The starting design is an antibody Fv modelled against an XRE family transcriptional regulator from Nostocaceae.

Target: MSNKHLLKVKRIHPKEFKLKHGLSVSEIHELSDYPPETLKHWLADEHSSRYQQPKESVLNHFGLLDLYLSAF

Starting design: VH: QVQLQQSGAEVKKPGESLKISCKGSGYTSTYESFGWVRQMPGKGLEWMGIIYPRASFIRYSPSFQGQVTISADKSISTAYMQWSSLKASDTAMYYCARGGFTPSSGDDGTVRKSDFIWGQGTMVTVSS VL: DIQMTQSPSTLSASVGDRVTITCRASQSDEYTLAWYQQKPGKAPKLLIYQASNLASGVPSRFSGSESGTEFTLTISSLQPDDFATYYCQQKIKREWTFGQGTKLEIK

Computed backbone of the complex, before any changes:
Amino acid sequence: MSNKHLLKVKRIHPKEFKLKHGLSVSEIHELSDYPPETLKHWLADEHSSRYQQPKESVLNHFGLLDLYLSAF
Amino acid sequence: QVQLQQSGAEVKKPGESLKISCKGSGYTSTYESFGWVRQMPGKGLEWMGIIYPRASFIRYSPSFQGQVTISADKSISTAYMQWSSLKASDTAMYYCARGGFTPSSGDDGTVRKSDFIWGQGTMVTVSS
Amino acid sequence: DIQMTQSPSTLSASVGDRVTITCRASQSDEYTLAWYQQKPGKAPKLLIYQASNLASGVPSRFSGSESGTEFTLTISSLQPDDFATYYCQQKIKREWTFGQGTKLEIK
């Protein structure tokens, strides 16, 4: 059983991802391929009319990017 | 089988530029990182920096920030290190090491992390 | 500001001995410690990852342990192939730190 190399992709919100890794919107755009306009909607204050809740697939995608930057 | 091939040994003079390479093969993962390590003759291992080509992301050791440039070409799985002006104190062995995700056999929200593998090293000698 | 202190710097031992090499970290991190073996003129070889897990193909006489910020590499019965220099390595926030090395020599 070699599940020591198996890592679960733990979802993370783009706001938490940005804060954790100290990244700009431009850097996250290059990493994720999400448009800056889309990223700004996810990063807006949750009480702002500009805020959009990310889909589960987005949270999972940022989870993979988090694991990539953290595991190596 | 994953392999890293580093460019051949270099004999240079102070003030010359140099670019060395580390090419990976035997894998299909695009989520990889390349670390660079210096070892001066008779000395220990010194981390120089790491690059995440997919992320266009580089972290330098404070000791090497501004001293070298790390880059990559992800289309050919190759990492690079460059000096604009070599010094005699740059004489050393330079290793690259690569880690990455490999495909998981399941659809269970997991990935398989590879162990870091190391290139054979590039000896750089800088002398008059 | 992360520092790794590895001890001893040199260790003389005989085939069959049990040897222990220690590495102390100044801070905790997201990742556990790795141990590497290096022979003259060769690239470092991974022995232990995540403080205690054997890398693929590494003999079971090698083991690693962790207690707080202290990490130990143990060779239970030294073989001729084990005379080499050993390094601990830690990764914290994408920065690597190596211990200064332990040269294991034949007595």

Numbering is sequential along each chain. Binder residues carry VH or VL; unprefixed residues are the target's.

CDR-H3 runs alongside the target's N-terminal strand, pairing backbone to backbone with H5, L7 and V9. Aromatic VH side chains gather around the helix bearing L64, L67, Y68 and L69, and around the terminal F72. All structures here, and every gain, loss or neutral effect, are computed estimates rather than measurements.

## Round 1: VH Y31R

Q: What does VH Y31R do in CDR-H1?

A: Predicted binding is reduced, so tyrosine stays. Both side chains lie against L64 and Y68, but with arginine, VH R54 stops resting on Y68. An aromatic ring probably suits this hydrophobic patch better than a charge.

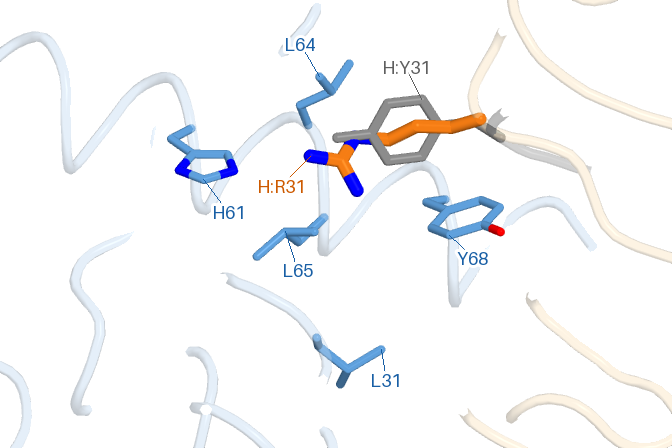
VH Y31R near L64 and Y68, with the old side chain gray, the new one orange and target residues blue. Here and below, any dashes link polar atoms that lie close in one sampled model; the discussion ignores those that don't recur across predictions.

## Round 2: VH G109S

Q: Does VH G109S, in CDR-H3, make a difference?

A: Predicted binding is essentially unchanged, and glycine remains. Either residue pairs with V9 through a backbone hydrogen bond, which needs no side chain.

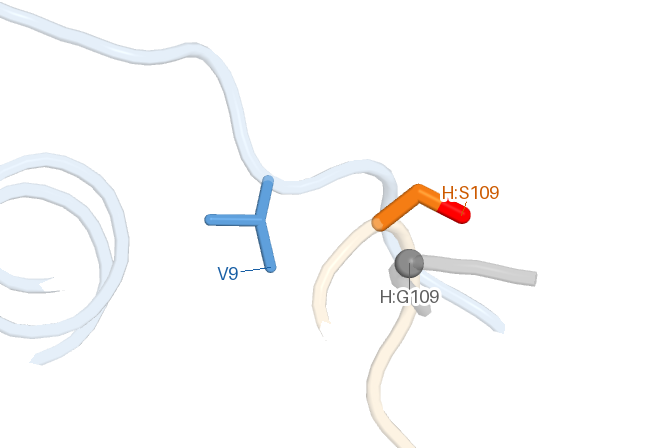
VH G109S beside V9.

## Round 3: VH A55R

Q: What follows from VH A55R in CDR-H2?

A: It is superior by the score and becomes the best design so far. Alanine only touched L31. Arginine keeps that contact, hydrogen-bonds to the L31 backbone and forms a salt bridge with D33. Charge pairing plausibly helps, though the pose also shifts, bringing VH W47 and VH I50 against F72.

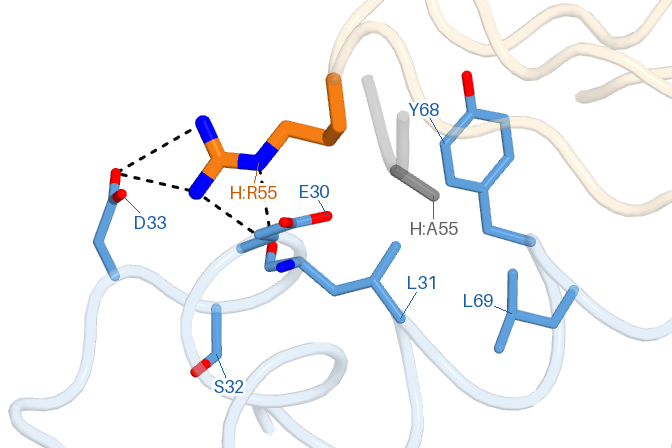
VH A55R near L31 and D33.

## Round 4: VH Y52V and VH F101L

Q: What if two aromatics shrink together, through VH Y52V in CDR-H2 and VH F101L in CDR-H3?

A: Predicted binding is greatly reduced, and neither mutation is kept. Both residues still meet Y68, but valine loses the tyrosine's packing and hydrogen bond with L69, while leucine no longer reaches L64. Thinner coverage of the helix is a likely cause, though this round cannot divide the blame.

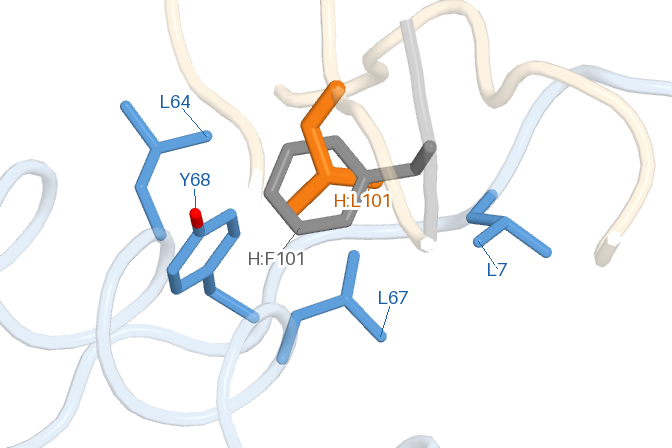
VH F101L among L7, L64, L67 and Y68.

## Round 5: VL K93G

Q: How does VL K93G, removing a CDR-L3 side chain, fare?

A: By the score it is far inferior, so lysine stays. Its contact with G22 disappears, VL K91 trades H21 for the L69 backbone, and VH W47 leaves F72. Glycine may loosen the loop.

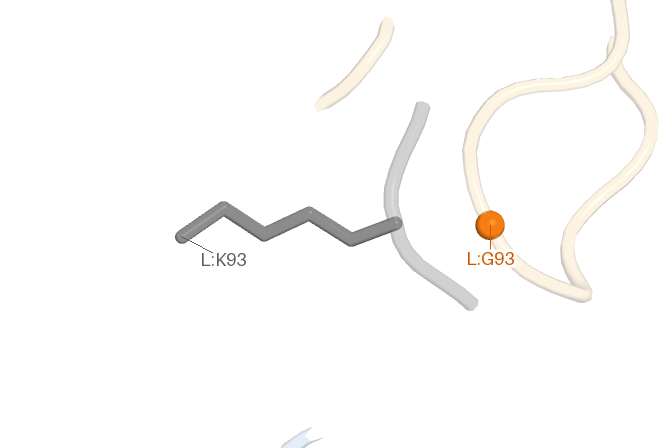
VL K93G, with the old binder laid onto the new pose and no target residue near enough to draw.

## Round 6: VL W96R

Q: And VL W96R, exchanging a ring for a charge in the same loop?

A: Predicted binding is improved, and the mutation is carried forward. Tryptophan lay against F72, whereas arginine hydrogen-bonds to the backbones of L69 and F72. The end of a helix exposes carbonyl oxygens, which probably suit arginine's donors. Framework residue VH W118 also comes to rest on F72.

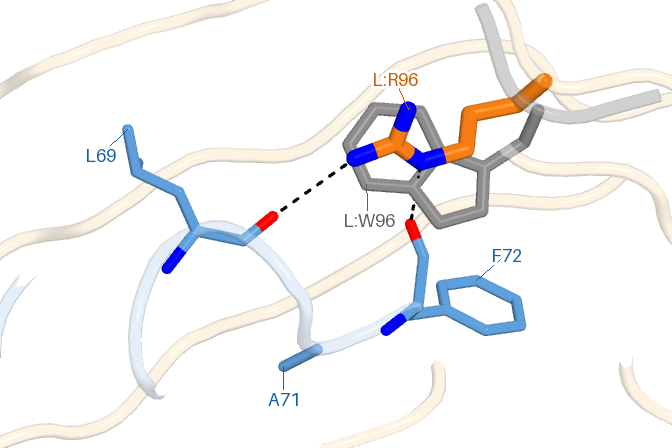
VL W96R with L69, A71 and F72.

## Round 7: VL R96I

Q: What happens when that position changes again, with VL R96I?

A: The result is inferior by the score, and arginine is retained. Isoleucine touches F72 but cannot supply those hydrogen bonds, and VH V37 and VH W118 lose F72. With tryptophan and isoleucine both behind arginine, this position appears to favor bonding to the backbone over hydrophobic contact.

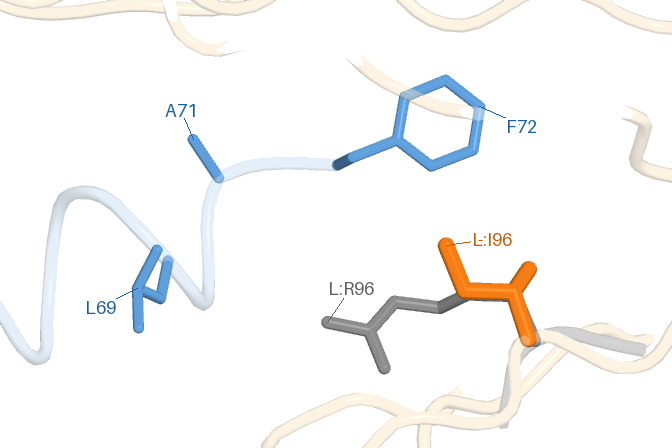
VL R96I with L69, A71 and F72.

## Round 8: VL K93T

Q: What does the short, branched side chain of VL K93T bring?

A: Predicted binding is sharply reduced, so lysine again stays. In the best design so far it only grazes L19 through G22, and threonine makes no lasting contact, which hardly explains the drop. However, neighboring VL R94 loses its G22 hydrogen bond and E27 salt bridge. Both replacements suggest that lysine supports the loop's arrangement indirectly.

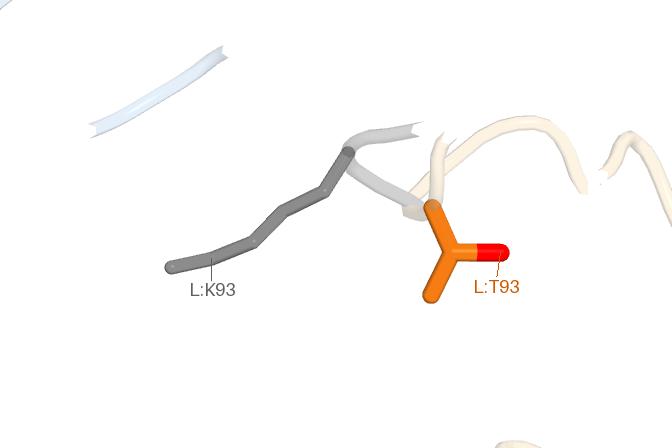
VL K93T, with the old binder overlaid on the new pose and no target residue close enough to show.

## Round 9: VH G35N and VH D115N

Q: How do two asparagines fare, VH G35N in CDR-H1 and VH D115N in CDR-H3?

A: The pair is far inferior by the score and is dropped. VH 115 loses its hydrogen bond to H5, and VH 35 its faint contact with F72. VH V37, VH W47 and VH A97 also part from F72. Crowding of that pocket or the missing bond could be responsible.

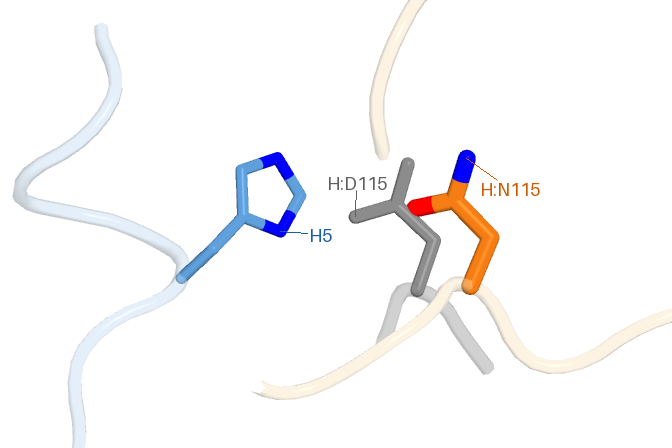
VH D115N beside H5.

## Round 10: VH I50N and VH F101L

Q: What if VH F101L is paired with VH I50N in CDR-H2?

A: Predicted binding is about the same, and neither is adopted. Asparagine keeps isoleucine's contact with F72 and adds a hydrogen bond to its backbone. Leucine this time covers L64, L67 and Y68, as phenylalanine does. That casts suspicion on VH Y52V in round 4, although the designs differ and the present mutations could offset each other.

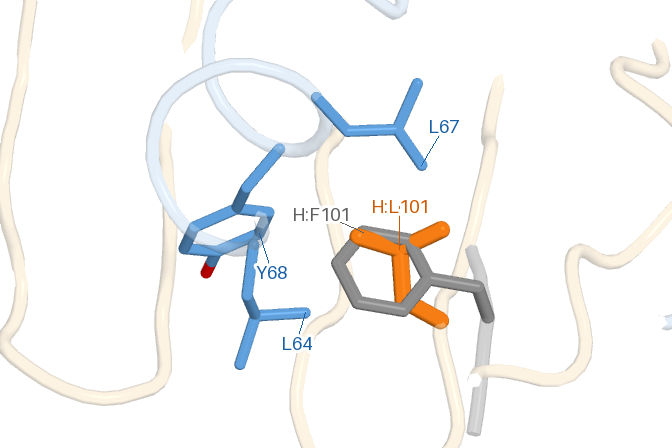
VH F101L against L64, L67 and Y68.

## Round 11: VH F57I and VH P103F

Q: What comes of removing a CDR-H2 aromatic with VH F57I while adding one to CDR-H3 with VH P103F?

A: Predicted binding is much reduced; both are discarded. VH F57 spanned E27, E30, L31 and L69, but isoleucine reaches only L31. VH 103 touches L64 either way. The cost may lie in lost surface coverage, in losing proline's stiffness, or in both.

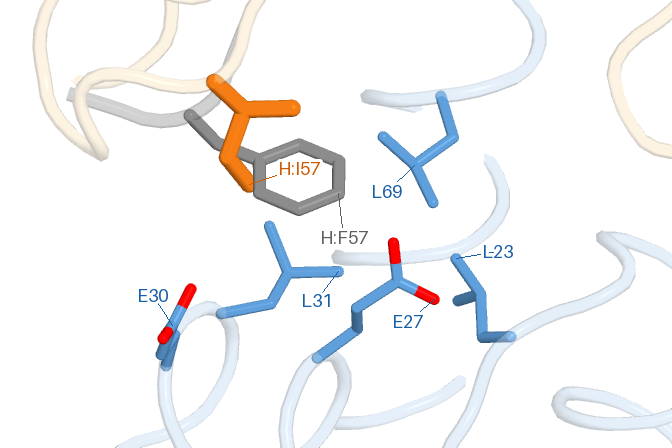
VH F57I near E27, E30, L31 and L69.

## Round 12: VH E32D and VH P53T

Q: Where do VH E32D in CDR-H1 and VH P53T in CDR-H2 lead?

A: Together they are superior by the score, and both join the best design so far. VH 32 keeps its backbone hydrogen bond to Y68. Proline only brushed Y68, but threonine bonds to it through its own backbone, as VH R54 now does too. Replacing proline frees a backbone NH and may let the loop settle, though neither mutation is tested alone.

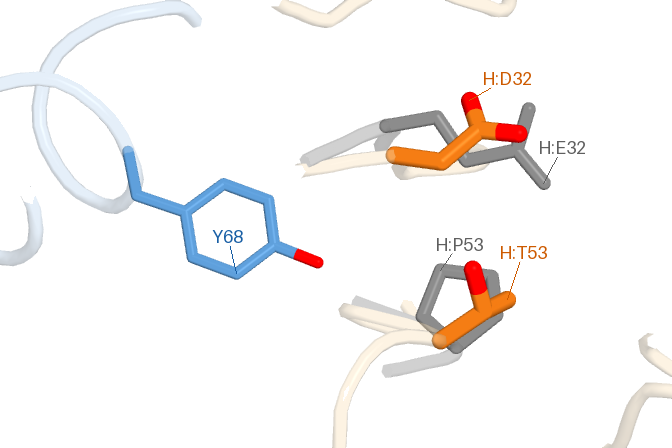
VH E32D and VH P53T around Y68.

## Round 13: VH F101W

Q: How does the larger ring of VH F101W perform?

A: It is far inferior by the score, so phenylalanine remains. Tryptophan holds L67 and Y68, adds L7 and hydrogen-bonds to the L67 backbone, but gives up L64. The leucine design that lost this L64 contact also fared poorly, while the one retaining it held level. Fit may matter more than size here.

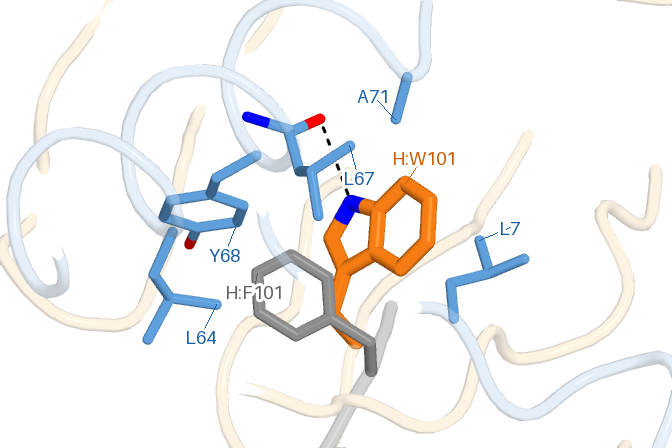
VH F101W among L7, L64, L67, Y68 and A71.

## Round 14: VH D108G

Q: What is the effect of VH D108G in CDR-H3?

A: It leaves predicted binding roughly unchanged, and aspartate stays. The hydrogen bond from this residue's backbone to K8 vanishes, suggesting that it contributes little.

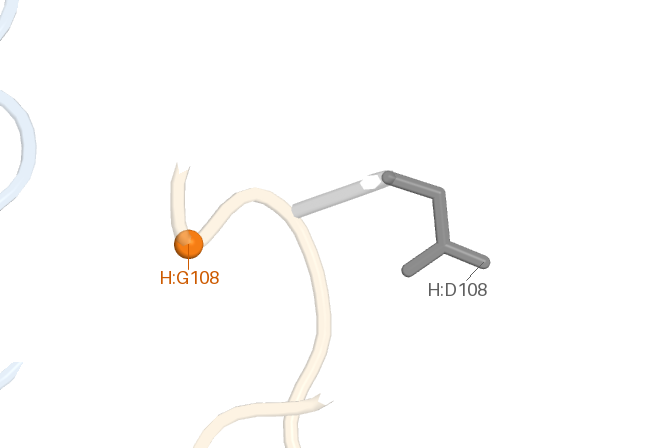
VH D108G, with the old binder placed on the new pose and no target residue within drawing distance.

## Round 15: VH F116L

Q: What about VH F116L, at the base of CDR-H3?

A: The two designs are about level by the score, and phenylalanine is kept. Leucine lets go of A71 but still meets F72, which is apparently enough.

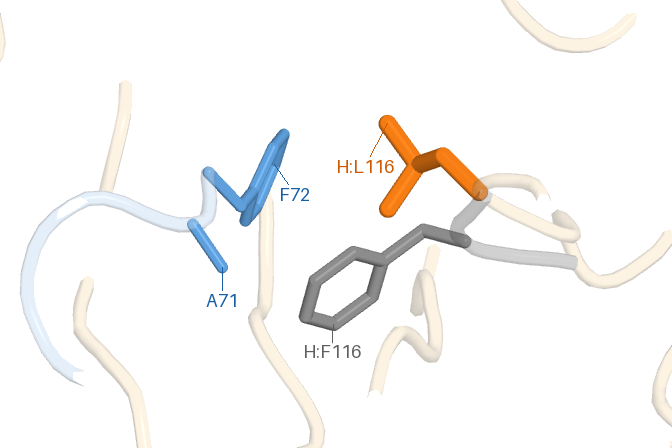
VH F116L beside A71 and F72.

## The resulting design

The best design overall comes from round 12 and carries VH E32D, VH P53T, VH A55R and VL W96R. Its predicted binding is greatly improved over the start, and its interface is modelled with confidence.

Final design: VH: QVQLQQSGAEVKKPGESLKISCKGSGYTSTYDSFGWVRQMPGKGLEWMGIIYTRRSFIRYSPSFQGQVTISADKSISTAYMQWSSLKASDTAMYYCARGGFTPSSGDDGTVRKSDFIWGQGTMVTVSS VL: DIQMTQSPSTLSASVGDRVTITCRASQSDEYTLAWYQQKPGKAPKLLIYQASNLASGVPSRFSGSESGTEFTLTISSLQPDDFATYYCQQKIKRERTFGQGTKLEIK

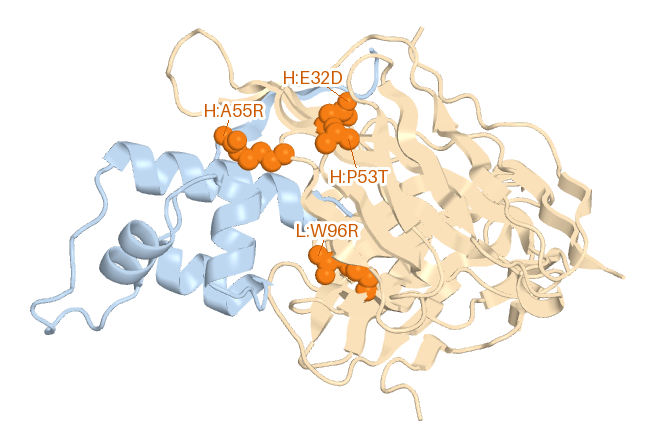
The final complex, with the target pale blue, the binder pale orange and side chains that differ from the start as orange spheres.

## What this target wants

The predictions favor a binder that pairs its CDR-H3 backbone with the N-terminal strand, covers the C-terminal helix and encloses F72 among hydrophobic residues such as VH V37, VH W47 and VH W118. Around the helix they favor tyrosine at VH 31 and phenylalanine at VH 101. Paired mutations also point to aromatics at VH 52 and VH 57, and to backbone hydrogen bonds with Y68.

Arginine is favored where it finds a polar partner: at VH 55 facing D33, and at VL 96 facing the L69 and F72 backbones. VL 93 is best left as lysine despite its scant contact, while VH 108, VH 109 and VH 116 tolerate the changes tried.

The predictions argue against arginine at VH 31, tryptophan at VH 101, hydrophobic residues at VL 96, and asparagines at VH 35 and VH 115 together.